# Substitutions in a nanobody against a probable oligoribonuclease

The target was a probable oligoribonuclease from the melanogaster group of fruit flies, possibly a single domain of it: MSTDIVWIDMDNSGSDPETDLILNFACFITDKDGNIKSVGPYFAINHPEEKFYKSGSFQMSVARELGVLDRCRNSSVKPEQAEDLMLNYLKNNVPRKACPIAGPFIHIDRVFIKKHMPSVDDYLNHDFVHLINFPNASLAMILFFNEKC

The starting binder was a nanobody (VHH) of 124 residues: QVQLQESGGGLVQAGGSLRLSCATSTHIFSLSRVAWFRQAPGKEREFVAVLRIILGVADYANSVKNRFTISRDNAKNTVYLQMNSLKPEDTAVYYCAARSWLSTDLGRDGFGNWGQGTQVTVSS

Predicted complex (target, then binder):
Amino acid sequence: MSTDIVWIDMDNSGSDPETDLILNFACFITDKDGNIKSVGPYFAINHPEEKFYKSGSFQMSVARELGVLDRCRNSSVKPEQAEDLMLNYLKNNVPRKACPIAGPFIHIDRVFIKKHMPSVDDYLNHDFVHLINFPNASLAMILFFNEKC
Amino acid sequence: QVQLQESGGGLVQAGGSLRLSCATSTHIFSLSRVAWFRQAPGKEREFVAVLRIILGVADYANSVKNRFTISRDNAKNTVYLQMNSLKPEDTAVYYCAARSWLSTDLGRDGFGNWGQGTQVTVSS
């Protein structure tokens, strides 16, 4: 099976996948050593306006500060299209069920993907790349160090 | 901890240009995002620009769109902010901030690492 890793960097409207949204999504693929093999899609997701009025989360306040909500409102990518874009990217680049995912807060992000992008979740391996307890490690060093340990 | 050092600030006349630099203490690919913020006297800190390092995709505040460009030099582990067509309202201390791929704390405005800032002054 593939040793490639799917890296995910996304913003959510909060920490509760049942009530909160995926706001934007960025993805790329590396080999096991951290070498970039493919740069994937990057998009904001256009949600119905009423869904943005859930208030109070730290994540939502950051999204407002960084202009992510305006990008969502101006995006042509609806939630179902976002799922299809991601699934098609994965199908063209990695075998089914072969690749773990990685990223900041990836265990939370995986639950959002399972809830909101179930076909993407089903395509991915259920394993994560575990967070490495080595501050300031580069992406390549994180993956390389795991081989030596 | 990622250390960030800004440079390139100074005094410039309106309509002029400056390039700010943000040097990182780690390999730049260990960072998921690098951003610039600014704070003018008596005002709240505001977002300027952000770069997703691996993808090379940038986003900008509306007030600087089409005048400012964020970029990176991977060999130098440095992110730049090219500021063109400067206006007096661009006068501020500019801070770079970073999020690493191994983030365990979002920090201020979603960034756990901050530089000390560099002054940009635009005279009329």

The target site combined strands bearing acidic Asp9 and Asp11 and aromatic Trp7, Phe28 and Tyr42 with a loop carrying Pro104 and Phe105. Its helices supplied Phe58, Glu65, Leu66, Arg71 and Leu131. The nanobody met this surface with its three binding loops, CDR1 to CDR3, and part of its framework.

Residues were numbered sequentially along each chain, without an antibody numbering scheme. All structures and all effects of substitutions were computed predictions, not measurements. Each mutant was made from, and compared with, the best sequence so far, called the working design.

## 1. Trp101Tyr

Where Trp101Tyr was made, the binder's predicted affinity slipped. In CDR3, the tryptophan had rested against target Trp7, Asp9, Phe28, Gly103 and Pro104. Tyrosine kept target Trp7 and Pro104 and reached Leu131, but lost the others. Its single ring probably could not span the strands and loop as the broader indole had. The starting sequence remained the working design.

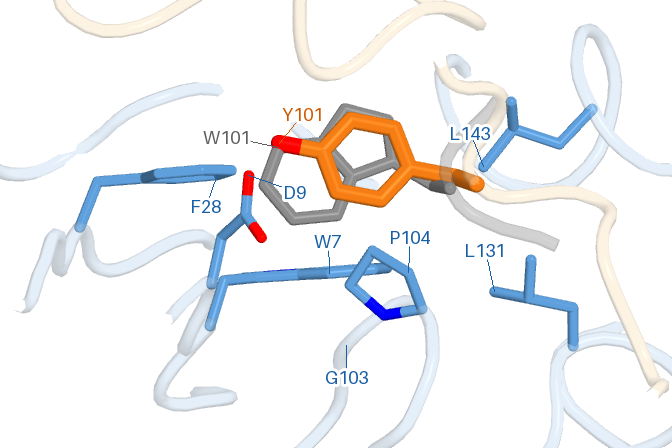
Trp101Tyr is shown with the old side chain in gray, the new one in orange, and target residues including Trp7, Phe28 and Pro104 in blue. The close-ups each come from a single predicted structure, whose polar contacts are dashed; the text counts only contacts that most of the models share.

## 2. Ser30Asp+Ser100Glu

With Ser30Asp+Ser100Glu, the mutant was predicted to rank below the working design. Ser30 in CDR1 had no stable partner, and aspartate only grazed target Phe134 and Ser138. Position 100 in CDR3 brushed target Pro104 with either side chain. Elsewhere, binder Arg52 lost contact with target Ala26. Adding negative charges without positive partners may have been costly, but neither substitution could be blamed alone. Both were discarded.

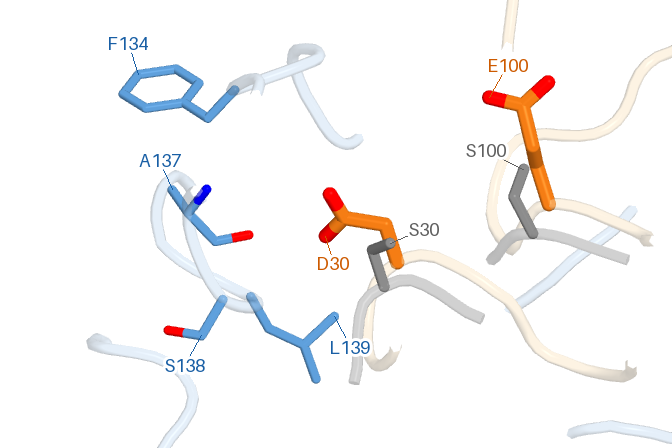
Ser30Asp+Ser100Glu is shown with target Phe134, Ala137, Ser138 and Leu139.

## 3. Arg52Lys

After Arg52Lys, the nanobody was expected to bind more loosely. Arg52 in CDR2 had formed salt bridges with target Asp9 and Asp11 while lying against Ala26 and Tyr42. Lysine kept only the Tyr42 contact. Binder Asp59 also lost its hydrogen bond to target Tyr42, and framework Phe37 left target Leu66. Positive charge alone seemed insufficient, perhaps because arginine's flat guanidinium group reaches further and offers more hydrogen bond donors. Arginine stayed.

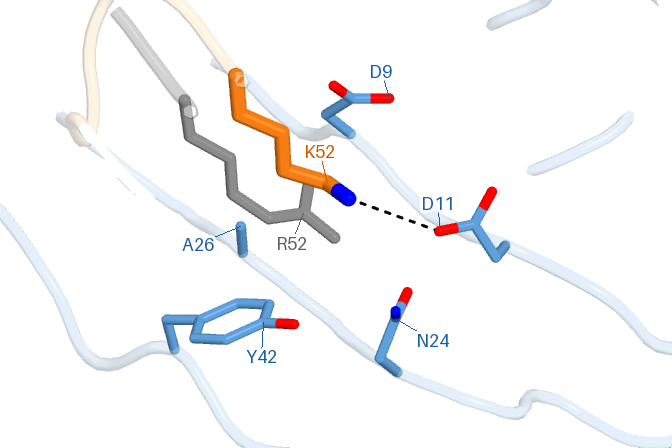
Arg52Lys is shown with target Asp9, Asp11, Asn24, Ala26 and Tyr42.

## 4. Ser30Asp+Phe111Leu

The Ser30Asp+Phe111Leu mutant looked, in prediction, like a far worse binder than the working design. Phe111 in CDR3 had leaned on target Leu66, whereas leucine met Val62. Binder Asp30 gained a hydrogen bond to target Ser138. The whole nanobody shifted, bringing its Arg52 near the like charge of target Arg71 and separating its Ile54 and Leu106 from target Ile36 and Phe58. The aromatic ring may have helped set the orientation, although the pairing left this uncertain. Neither substitution was kept.

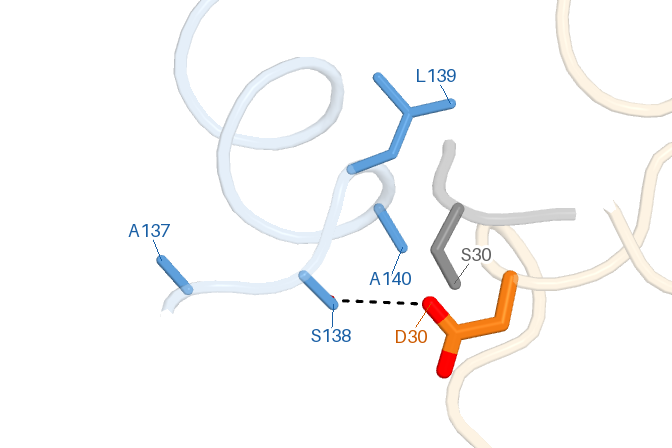
Ser30Asp is shown with target Ala137, Ser138, Leu139 and Ala140.

## 5. Asp109Asn

Where Asp109Asn was made, the computed affinity climbed. This CDR3 aspartate had sat close to target Glu65, placing two negative charges together. Asparagine, similar in size but neutral, formed a hydrogen bond to that glutamate, so a repulsion had plausibly become an attraction. Binder Phe29 also gained contact with target Leu143. This mutant became the working design.

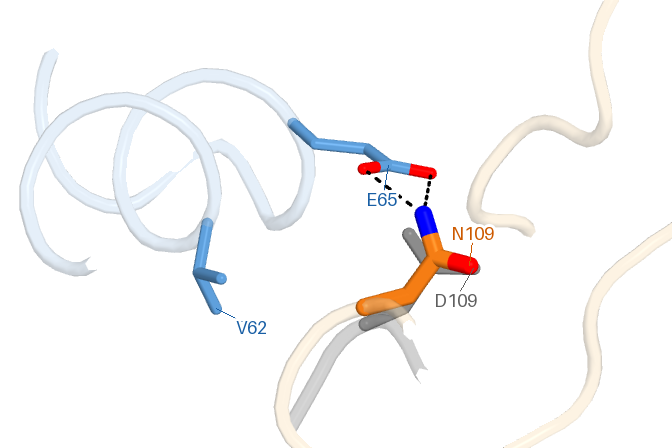
Asp109Asn is shown with target Val62 and Glu65.

## 6. Leu102Ile+Phe111Ile

With Leu102Ile+Phe111Ile, the mutant ranked far below the working design in predicted binding. In CDR3, Leu102 had touched target Leu131, but isoleucine found no lasting partner. Ile111 still met target Leu66. The nanobody moved on the site, and although its Arg99 gained a salt bridge with target Asp9, its Arg52 lost a hydrogen bond to target Asn24 and its Leu106 left target Phe58. Isoleucine branches close to the backbone and may have fitted poorly at either position despite being hydrophobic. Both substitutions were dropped.

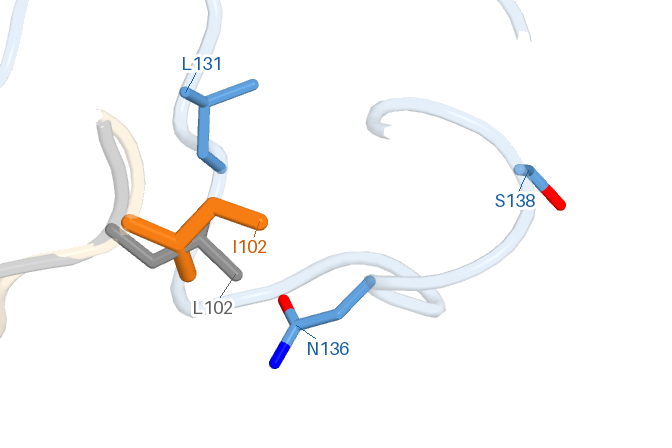
Leu102Ile is shown with target Leu131, Asn136 and Ser138.

## 7. Ser30Tyr+Gly110Asn

After Ser30Tyr+Gly110Asn, the modelled binding was looser. Tyrosine in CDR1 touched target Ala140, as serine had in the working design. In CDR3, Gly110 had only skimmed target Phe58 and Val62, and asparagine settled against Phe58. Meanwhile binder Leu106 lost target Phe58 and Gln59, and binder Asn109 lost its hydrogen bond to target Glu65. Replacing the small, flexible glycine may have disturbed its neighbors, though that substitution was not tested alone. The working design was unchanged.

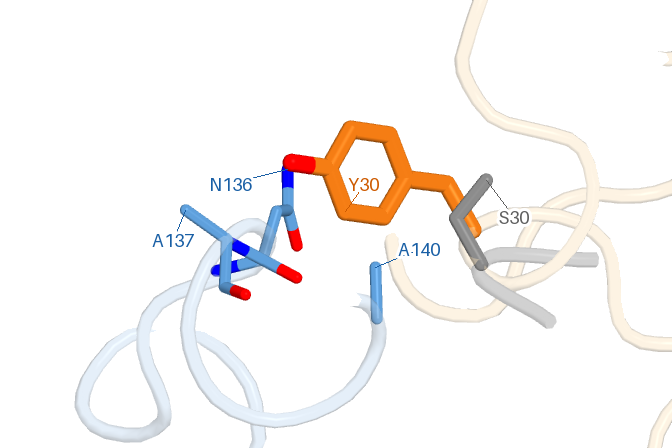
Ser30Tyr is shown with target Asn136, Ala137 and Ala140.

## 8. Asp59Glu+Leu106Lys

The Asp59Glu+Leu106Lys mutant was predicted to be a worse binder than the working design. Glutamate in CDR2 preserved the aspartate's hydrogen bond to target Tyr42 and salt bridge with Arg71. In CDR3, Leu106 had nestled among target Phe58, Gln59 and Phe105, of which lysine retained only Phe105. New salt bridges from binder Arg99 to target Asp9 and Asp11 came alongside lost contacts at binder Phe29, Ser30 and Arg52. A charge beside an aromatic patch was one plausible cause of the decline. Neither substitution was carried forward.

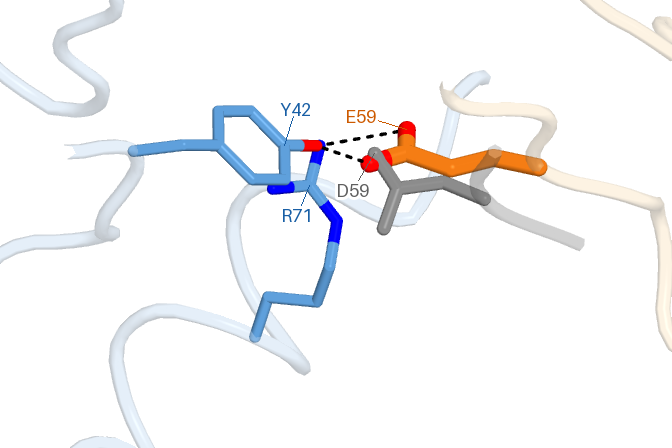
Asp59Glu is shown with target Tyr42 and Arg71.

## 9. Arg52Ser+Arg99Trp

Where Arg52Ser+Arg99Trp was made, predicted affinity fell steeply. Binder Arg52 had made polar bonds to target Asp9, Asp11 and Asn24 and touched Ala26 and Tyr42, while Arg99 in CDR3 had lain against target Phe105. The mutant could not be placed reliably on the target, so its contacts were unknown. Serine was probably too short to replace that network, and the bulky tryptophan may have added difficulties. Both arginines stayed.

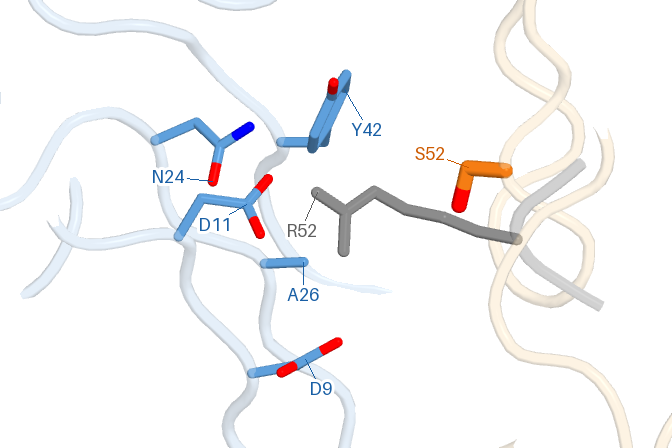
Arg52Ser is shown with target Asp9, Asp11, Asn24, Ala26 and Tyr42.

## 10. Ile53Val+Leu55Phe

With Ile53Val+Leu55Phe, the mutant was predicted to rank above the working design. In CDR2, position 53 made no consistent contact before or after. Leu55 had touched target Phe28 and Tyr42, and phenylalanine extended this to Ala26, Cys27 and Val39. The backbone of binder Ala58 gained a hydrogen bond to target Arg71, though binder Arg52 gave up its salt bridge with target Asp9 and its contacts with Asn24 and Ala26. Fuller coverage of the hydrophobic strands was a likely explanation, but valine could have helped indirectly. Both substitutions joined Asp109Asn in the working design.

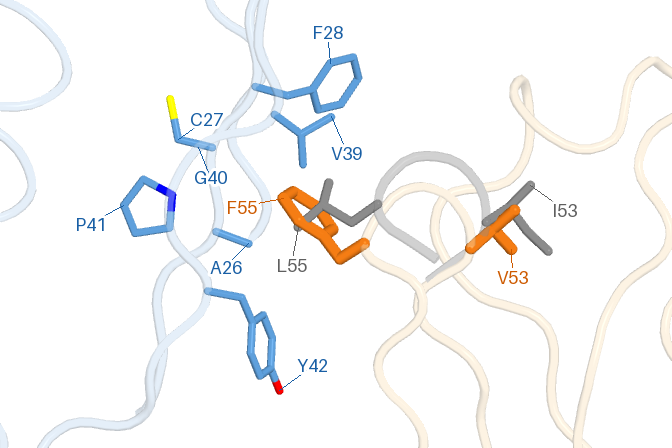
Ile53Val+Leu55Phe is shown with target residues including Ala26, Cys27, Phe28, Val39 and Tyr42.

## 11. Ser30Phe

After Ser30Phe, the nanobody was expected to bind about as before. This CDR1 serine had no steady partner in the working design, and phenylalanine reached target Met141. Binder His27 met target Lys148 and binder Arg99 paired with target Asp9, while binder Trp101 lost target Gly103. The added contacts brought no clear benefit, suggesting that position 30 lay at the margin of the interface. Serine was retained.

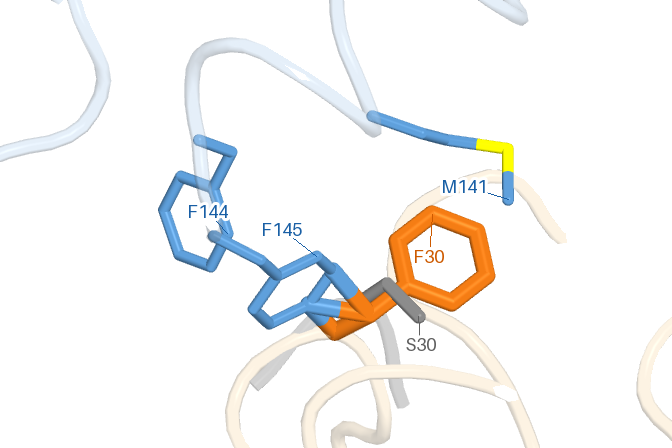
Ser30Phe is shown with target Met141, Phe144 and Phe145.

## 12. Phe29Ser+Leu102Phe

The Phe29Ser+Leu102Phe mutant looked, as modelled, like a better binder than the working design. In CDR1, Phe29 had rested on target Ile36, whereas serine only brushed Leu139. In CDR3, Leu102 had met target Leu131 and Met141, and phenylalanine instead spread across Trp7, Val129, His130 and Leu131. Neighboring binder Ser103 gained a hydrogen bond with target Phe105, backbone to backbone. The ring probably filled this patch better, although its effect was not separated from that of Phe29Ser. Both substitutions entered the working design.

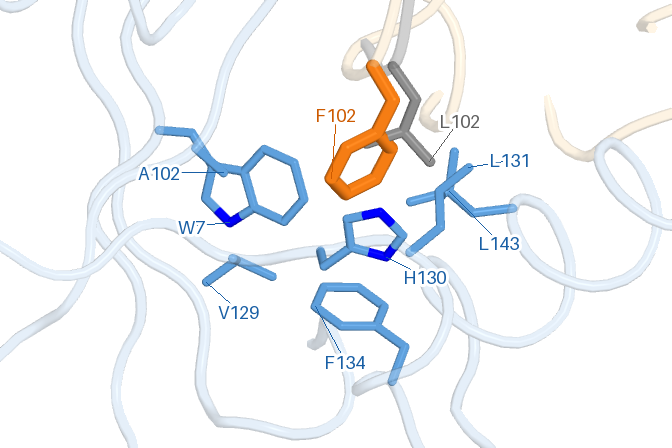
Leu102Phe is shown with target residues including Trp7, Val129, His130 and Leu131.

## 13. Asp59Asn

Where Asp59Asn was made, predicted affinity was essentially preserved. This CDR2 residue traded its salt bridge with target Arg71 for hydrogen bonds to that arginine and to the backbone of target Leu66. Binder Arg52 lost a hydrogen bond to target Tyr42, and binder Phe102 lost target Val129. Neutral hydrogen bonding apparently could stand in for the charge pair. The working design kept aspartate.

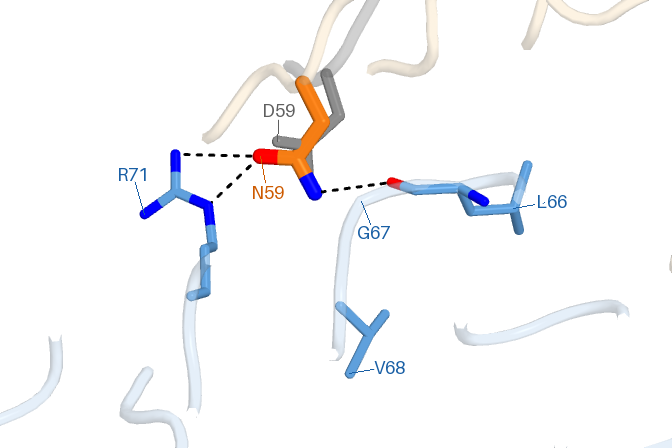
Asp59Asn is shown with target Leu66, Gly67, Val68 and Arg71.

## 14. Val50Ile+Asp105Met

With Val50Ile+Asp105Met, the mutant fell below the working design in computed binding. Position 50 in CDR2 only grazed target Leu66 with either side chain. In CDR3, Asp105 had lightly touched target Phe105, and methionine found no stable partner. Binder Ser103 lost its backbone hydrogen bond with target Phe105, while binder Arg99 and Phe102 lost target Pro104 and Val129, respectively. These losses suggested an indirect change in the shape of CDR3. Neither substitution was adopted.

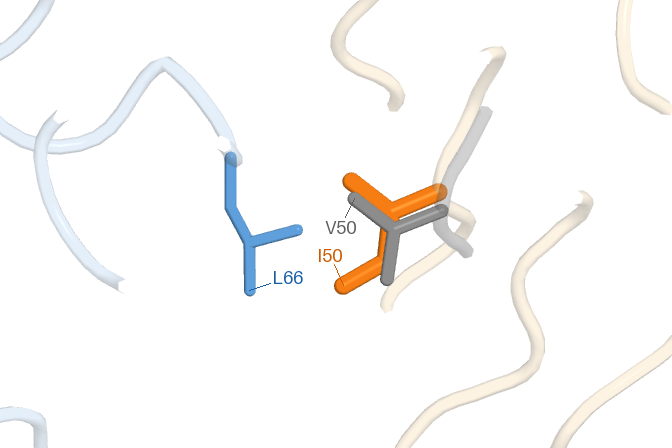
Val50Ile is shown with target Leu66.

## 15. Ser30Trp+Asn109Phe

After Ser30Trp+Asn109Phe, the nanobody was predicted to bind more loosely. In CDR1, serine had touched target Leu143, and tryptophan met Asn136 instead. In CDR3, phenylalanine lay against target Glu65 but could not supply asparagine's hydrogen bond. Binder Arg33 and Arg52 also lost hydrogen bonds to the target's Met10 backbone and Tyr42, respectively. Covering a carboxylate with a nonpolar ring was plausibly unfavorable, though the tryptophan may have contributed. Both were set aside.

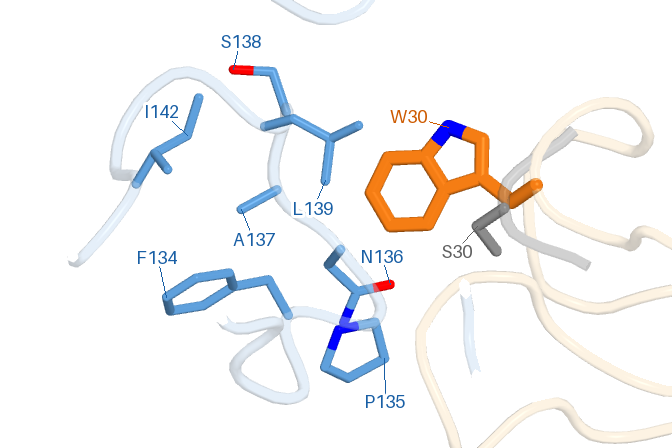
Ser30Trp is shown with target residues including Phe134, Asn136, Leu139 and Ile142.

## The final design and what the target favored

The best design was mutant 12, which carried Phe29Ser+Ile53Val+Leu55Phe+Leu102Phe+Asp109Asn. It was predicted to bind far better than the starting nanobody, with a confidently modelled interface.

Its sequence was: QVQLQESGGGLVQAGGSLRLSCATSTHISSLSRVAWFRQAPGKEREFVAVLRVIFGVADYANSVKNRFTISRDNAKNTVYLQMNSLKPEDTAVYYCAARSWFSTDLGRNGFGNWGQGTQVTVSS

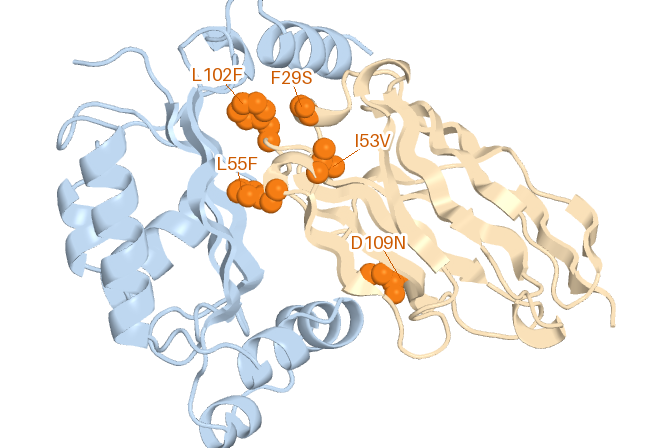
The final complex is shown with the target in pale blue, the binder in pale orange, and side chains that differ from the start as orange spheres.

The predictions favored broad aromatic side chains over the target's hydrophobic patches. Binder Trp101 spanned target Trp7, Phe28 and Pro104, where tyrosine fell short. Binder Phe55 covered the strands around target Phe28 and Tyr42, and binder Phe102 met target Trp7 and Leu131, although each arrived with a second substitution. On the helices, binder Leu106 and Phe111 covered target Phe58 and Leu66.

Among polar positions, the predictions favored arginine over lysine at binder position 52, even though it ended up engaging target Tyr42 while binder Arg33, never varied, paired with target Asp9 and Asp11. They preferred a neutral hydrogen bond donor at position 109, facing target Glu65, and accepted either aspartate or asparagine at position 59, facing target Arg71.

The predictions argued against an acid beside target Glu65 and against smaller side chains at binder positions 52 and 101. Paired substitutions also cautioned, less conclusively, against removing the binder's ring at 111, placing a charge at 106 or enlarging Gly110. No mutant that added bulk or charge at binder position 30 improved predicted binding.